User: The target is a DUF218 domain-containing protein from Bacteroidota, possibly just one domain of it.

Target sequence: MNNIILVLGAPNDAQGNLTTMAQDRLNCAFNLHLANPGFKILCTGGFGAHFNITEKPHYFYAYQFLMERGVPEQALEEGILSTNTITDFQLVKELVWQKKPDLLIVITSDFHMERAQILYSRYLNYPKVMFVPAISSLAKEDITRLIEHESRAKEILRKDIHMP

Starting binder: MELWEKINEKFNKLFKRLKGMTKKEAAKALYRVAENIFKEAEKEDDDEMALSIALVLAQQAIQIIERKEDD

Modelled complex:
Amino acid sequence: MNNIILVLGAPNDAQGNLTTMAQDRLNCAFNLHLANPGFKILCTGGFGAHFNITEKPHYFYAYQFLMERGVPEQALEEGILSTNTITDFQLVKELVWQKKPDLLIVITSDFHMERAQILYSRYLNYPKVMFVPAISSLAKEDITRLIEHESRAKEILRKDIHMP
Amino acid sequence: MELWEKINEKFNKLFKRLKGMTKKEAAKALYRVAENIFKEAEKEDDDEMALSIALVLAQQAIQIIERKEDD
Repeated sequence: MNNIILVLGAPNDAQGNLTTMAQDRLNCAFNLHLANPGFKILCTGGFGAHFNITEKPHYFYAYQFLMERGVPEQALEEGILSTNTITDFQLVKELVWQKKPDLLIVITSDFHMERAQILYSRYLNYPKVMFVPAISSLAKEDITRLIEHESRAKEILRKDIHMP
Repeated sequence: MELWEKINEKFNKLFKRLKGMTKKEAAKALYRVAENIFKEAEKEDDDEMALSIALVLAQQAIQIIERKEDD
């Protein structure tokens, strides 16, 4: 039995401190792993001017966070050096389709979920999938800005989805 | 249909409805979803993975419900 929790990366600061957005996703993954210790965790996130300018990939900090809470290193897959949500799914596709997990659980922020599902169906599309929203603990103003960003990004994807 | 698929379907429907509900309505809706899941789980003895997933999804629903304004 090989079940996988895929956690989409979110920003960290220049000191490697995870943002609230990243921590909310990882706490959701931790709670699920605590309930299902046989699940492996796969975190995405490499480097990028907009989310990680440190010397270590984002998933290194994500795995630090999880191990500090008691997730064994053996439960952690080799992290994915993605730079955005598209490359999150593009780079994970081969691993997931080779491993053929009995269930793939995709965790991202609640406000990002719709766009993530569109991109998932386009770039990964593994059929045994469940999407679990990480409920954001961000301030209301920050969530409003993120929802507006998501609305604009989804409109762009709608145009692309209709292209063969 | 496997139990985790039924759980996923029930929670997807719940999450879509929660936006338009009061806190009390949402709590009742979550309770009904939980009742249905335990009823289905009784038929599929010891499906601990599916029940554990349901617990995490319920935790997420509770976070949404707790953020609703009273009244």

Model: All structures and outcomes here are model predictions, plausible but untested by experiment.

User: Is the binder predicted to be weaker or stronger with phenylalanine 15 to isoleucine and methionine 49 to lysine?

Model: Much weaker. The binder's Phe15 rests on the target's Pro133, and its Met49 on the target's Phe39. The variant has no reliable pose. Losing the ring or putting a charge against Phe39 could each be costly.

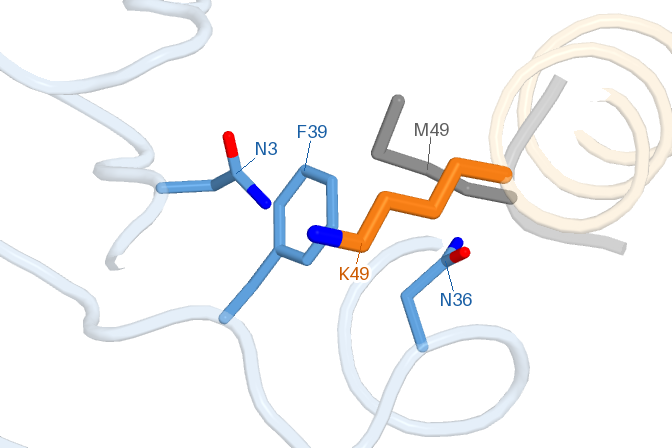
Methionine 49 to lysine near the target's Asn3, Asn36 and Phe39, with the old side chain gray, the new one orange and target residues blue. Only one of the repeated predictions is pictured each time, with dashes for its possible hydrogen bonds; the text counts only contacts that most of the models share.

User: Is serine 52 to valine predicted to be better, worse or a tie?

Model: Worse. The binder's Ser52 sits against the target's Ala35, and with valine the model cannot place the binder confidently. The spot may be too tight for a branched side chain, or may favor a hydroxyl.

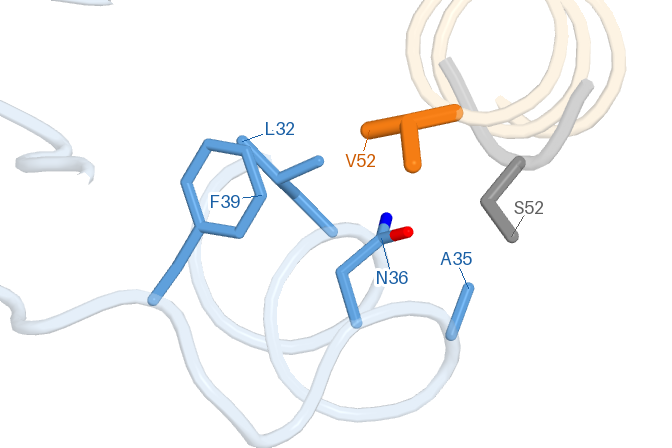
Serine 52 to valine near the target's Leu32, Ala35, Asn36 and Phe39.

User: Should glutamine 60 to leucine enhance affinity, reduce it or be neutral?

Model: It is predicted to reduce it. The binder's Gln60 touches the target's Ile135 and hydrogen-bonds to its backbone. Leucine's side chain cannot make that bond, which may explain why no dependable pose emerges.

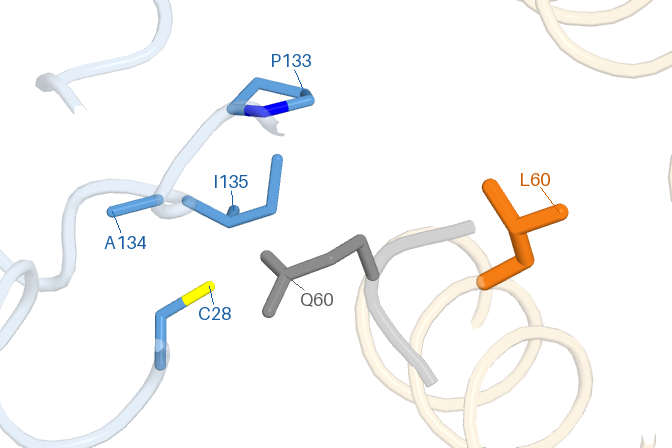
Glutamine 60 to leucine, laid onto the earlier design's pose, near the target's Cys28, Pro133, Ala134 and Ile135.

User: Does the binder lose affinity with glutamate 48 to serine and arginine 67 to glycine?

Model: No, predicted affinity is about the same. Position 48 has no lasting target contact either way. Gly67 gives up arginine's hydrogen bond to the target's Ser136 backbone, so that bond seems dispensable here. The binder's Gln60 switches its backbone partner from Ile135 to Pro133. The starting binder remains the working design.

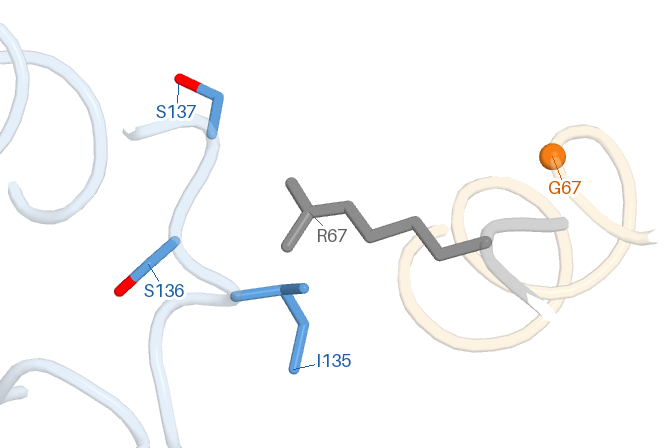
Arginine 67 to glycine near the target's Ile135, Ser136 and Ser137.

User: Weaker or stronger with leucine 57 to methionine and arginine 67 to glutamine?

Model: Stronger, in the prediction. Like the residues they replace, Met57 lies against the target's Met130 and Val132, and Gln67 bonds to its Ser136 backbone. Flexible methionine may fit that hydrophobic strand better, but neither edit can be credited alone. Both enter the working design.

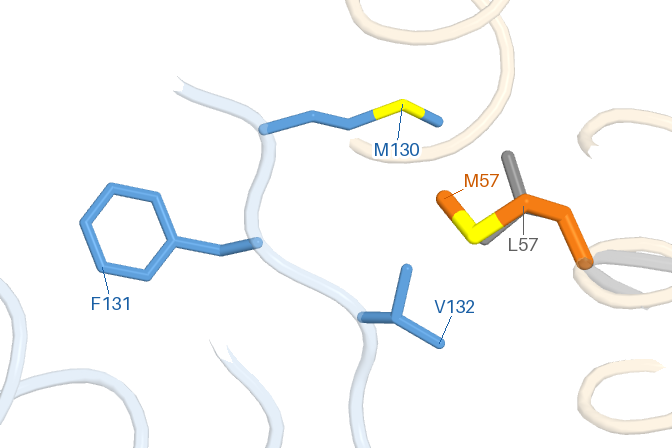
Leucine 57 to methionine near the target's Met130, Phe131 and Val132.

User: Better, worse or a tie for asparagine 12 to methionine?

Model: Worse, by the model. Asn12, on the binder's first helix, has no steady target contact, and methionine only grazes the target's Phe131, probably leaving a greasy side chain exposed. The binder's Ser52 also shifts its hydrogen bond from the target's Ala35 backbone to Asn36.

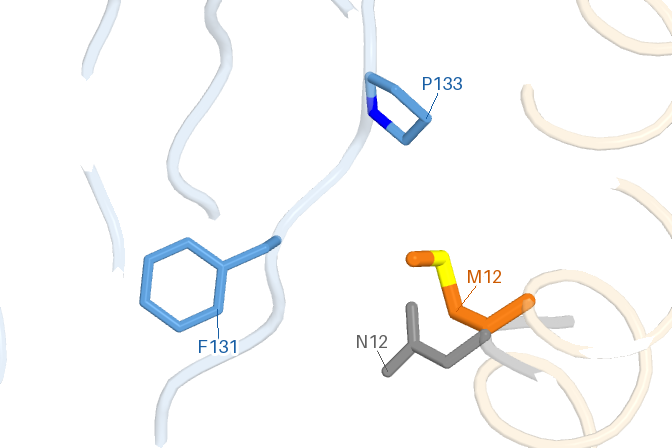
Asparagine 12 to methionine near the target's Phe131 and Pro133.

User: How would you classify the effect of glutamine 63 to leucine?

Model: As affinity-enhancing, in the model. Both side chains lean on the target's Ile135, and leucine is plausibly the better hydrophobic partner. The gain comes despite the binder's Ser52 losing its bond to the Ala35 backbone. Leu63 joins the working design.

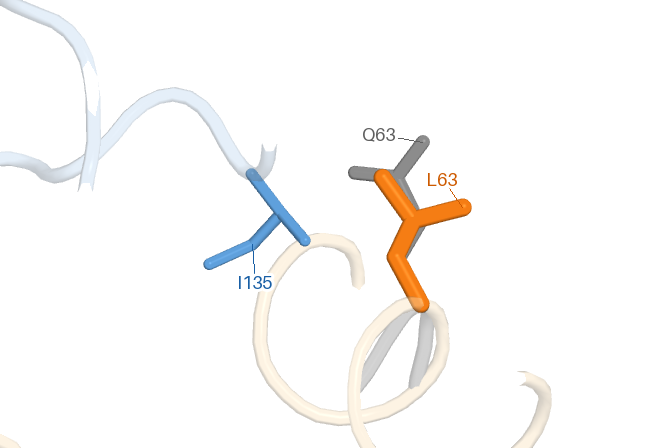
Glutamine 63 to leucine beside the target's Ile135.

User: Does valine 56 to leucine cost affinity?

Model: Yes, a loss is predicted. Val56, on the binder's third helix, meets the target's Leu32. Leucine also reaches Cys28 and Val132, but the binder's Ser52 comes away from Ala35. The extra bulk may prop the surfaces apart.

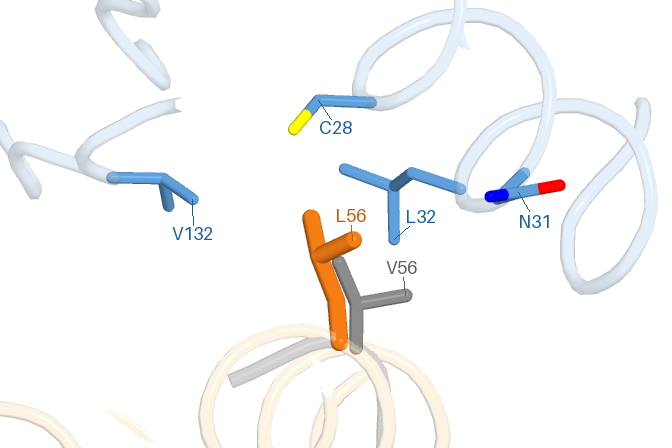
Valine 56 to leucine near the target's Cys28, Asn31, Leu32 and Val132.

User: Weaker or stronger with leucine 63 to methionine?

Model: Predicted weaker. Methionine lies on the target's Ile135 just as leucine does, so the contacts do not explain the drop.

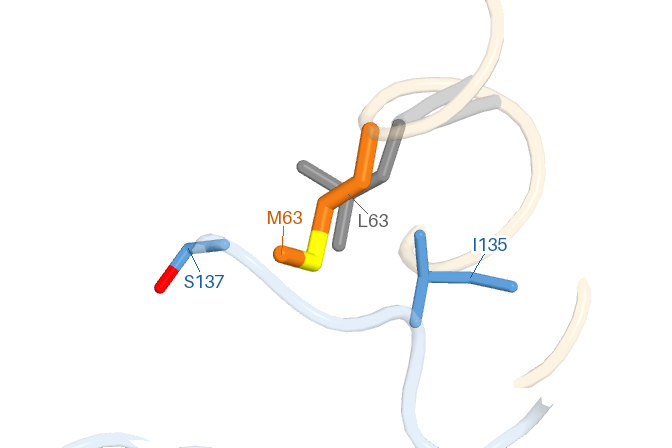
Leucine 63 to methionine near the target's Ile135 and Ser137.

User: Is valine 56 to glutamine better, worse or a tie?

Model: Far worse, as modelled. Glutamine keeps the target's Leu32 and adds Cys28, but the binder's Ser52 again leaves Ala35. Besides being longer than valine, it brings an amide into a largely hydrophobic spot with no hydrogen bond gained, which may explain the steeper fall than with leucine.

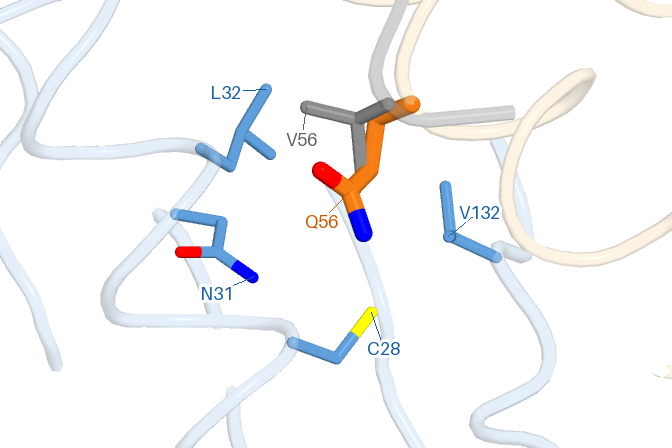
Valine 56 to glutamine near the target's Cys28, Asn31, Leu32 and Val132.

User: Are valine 56 to phenylalanine and methionine 57 to glycine together enhancing, reducing or neutral?

Model: Sharply affinity-reducing, by prediction, with no trustworthy pose. A ring may crowd the target's Leu32, while glycine removes the side chain covering its Met130 and Val132 and tends to destabilize helices. Either could contribute.

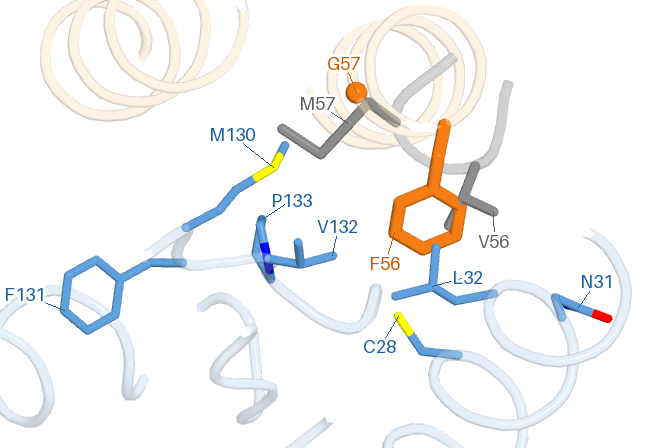
Valine 56 to phenylalanine and methionine 57 to glycine near the target's Cys28, Asn31, Leu32 and Met130 through Pro133.

User: Is affinity lost with asparagine 12 to methionine plus lysine 16 to arginine?

Model: Yes, it is expected to fall. The binder's Met12 merely brushes the target's Gln117 and Phe131, and position 16 makes no stable contact with either side chain. This resembles the result with Met12 alone.

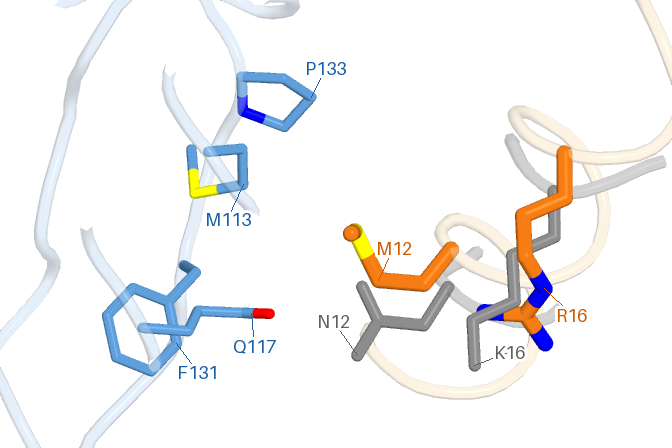
Asparagine 12 to methionine and lysine 16 to arginine near the target's Met113, Gln117, Phe131 and Pro133.

User: Weaker or stronger with tryptophan 4 to histidine and valine 56 to phenylalanine?

Model: Weaker, the model suggests. Trp4 covers the target's Leu103 and Lys128, whereas histidine meets Met130. Phe56 spreads from the target's Leu32 to Cys28, Asn31 and Val132. The binder's first helix gains contacts through Ile7, Asn8 and Asn12, but its third loses those of Ser52 with Ala35, Gln60 with Cys28 and Gln67 with Ser136. The pair seems to shift the binder into a poorer fit.

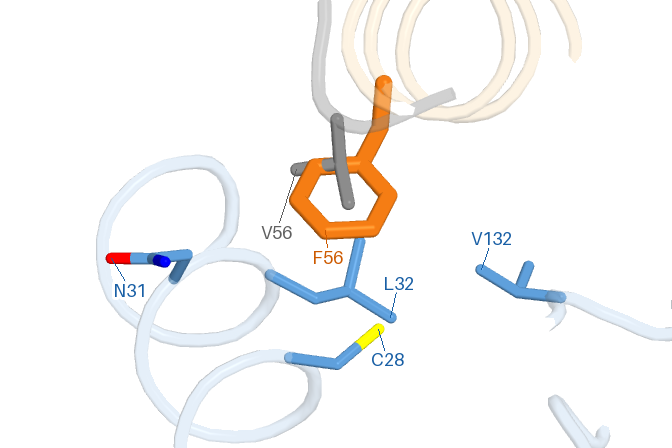
Valine 56 to phenylalanine near the target's Cys28, Asn31, Leu32 and Val132.

User: Better, worse or a tie for tryptophan 4 to histidine with leucine 51 to isoleucine?

Model: Far worse, in the prediction. His4 again trades the target's Leu103 and Lys128 for Met130, and the binder's Ser52 loses Ala35. Position 51 has no steady target contact before or after, though isoleucine could disturb the binder's own helix packing. The two effects cannot be separated.

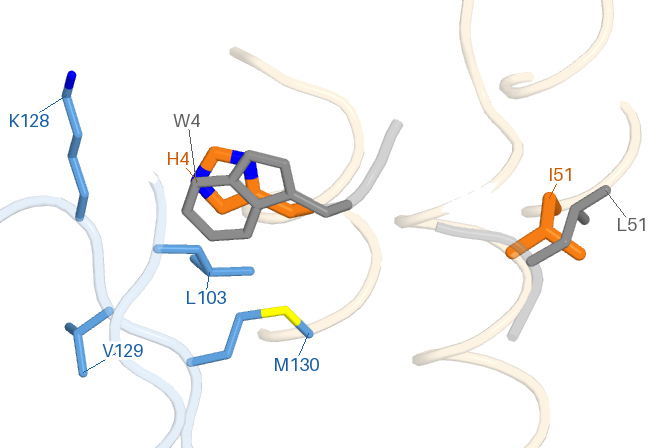
Tryptophan 4 to histidine and leucine 51 to isoleucine, with the target's Leu103, Lys128, Val129 and Met130.

User: Is glutamine 59 to methionine enhancing, reducing or neutral?

Model: Roughly neutral for predicted affinity. Glutamine skims the target's Asn31 and methionine settles against it, but a nonpolar contact with a polar residue probably earns little. The working design keeps Gln59.

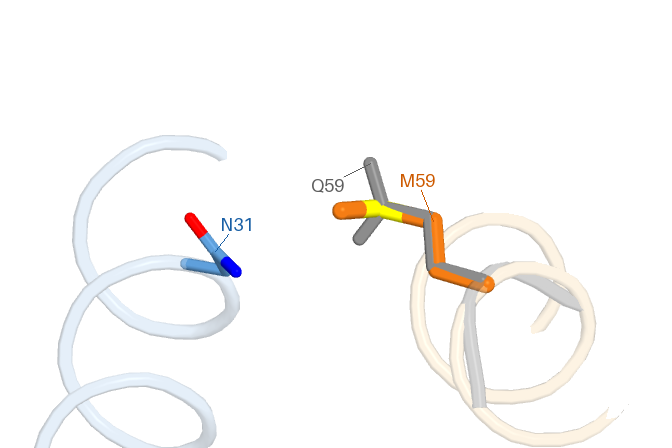
Glutamine 59 to methionine beside the target's Asn31.

User: Does leucine 63 to phenylalanine lose affinity?

Model: Yes, the computed loss is large. The ring still touches the target's Ile135. It may be too bulky or rigid there, though the contacts alone do not show why.

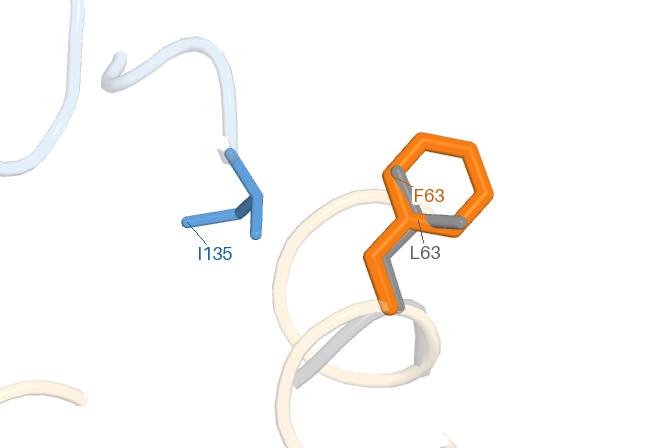
Leucine 63 to phenylalanine beside the target's Ile135.

User: Weaker or stronger with leucine 63 to lysine?

Model: Predicted stronger. Lysine keeps leucine's contact with the target's Ile135, adds a hydrogen bond to that residue's backbone and forms a salt bridge with the target's Asp24. Its carbon chain and charged tip apparently satisfy both nonpolar and polar neighbors. Lys63 enters the working design.

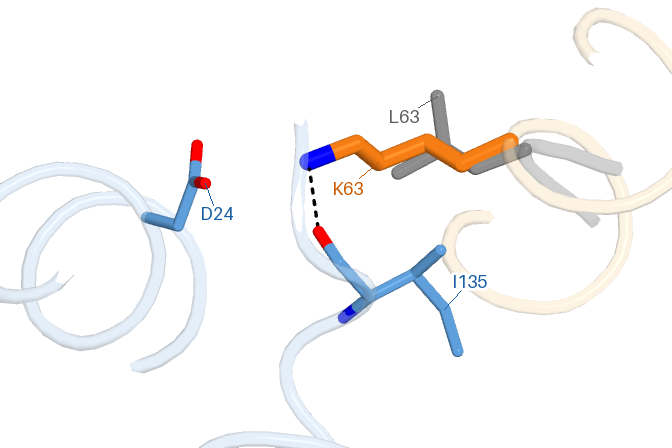
Leucine 63 to lysine near the target's Asp24 and Ile135.

User: Which design is best overall, and what does this target want?

Model: The best carries leucine 57 to methionine, glutamine 63 to lysine and arginine 67 to glutamine. It is predicted to bind far better than the start, with a confidently modelled interface.

Final binder: MELWEKINEKFNKLFKRLKGMTKKEAAKALYRVAENIFKEAEKEDDDEMALSIALVMAQQAIKIIEQKEDD

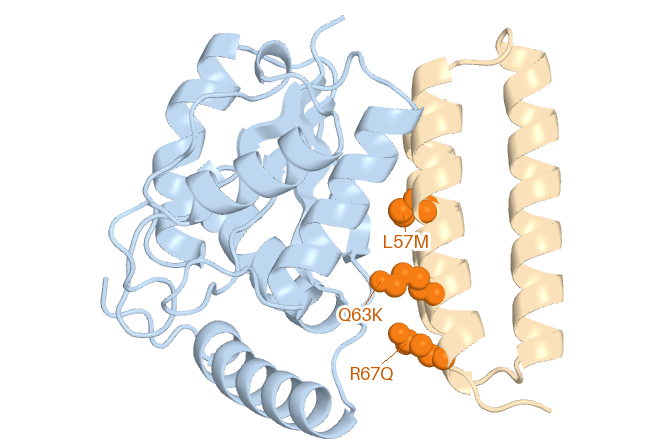
The final complex, with the target pale blue, the binder pale orange and side chains that differ from the start as orange spheres.

The predictions favor a hydrophobic center on the binder's third helix: Met49 on the target's Phe39 and Leu103, Ile53 on Ile105 and Met130, and Met57 on Met130 and Val132. They favor small residues facing the target's helix, with Ser52 at Ala35 and Val56 at Leu32. From the binder's first helix, Trp4 and Asn8 meet Met130, Trp4 also covers Leu103, and Phe15 rests on Pro133. Of these positions, 4, 15, 49 and 57 change only in paired edits and 8 and 53 never change, so their individual needs are less certain.

Around the target's Ile135, the predictions favor side chains that both pack and hydrogen-bond: the binder's Gln60, and Lys63, which also pairs with the target's Asp24. The binder's Ile64 adds nonpolar contact, while position 67 seems tolerant.

They disfavor valine at binder position 52, larger residues at 56, leucine at 60, methionine or phenylalanine at 63 and methionine at 12. Extra contacts appear to offer little when they displace existing ones.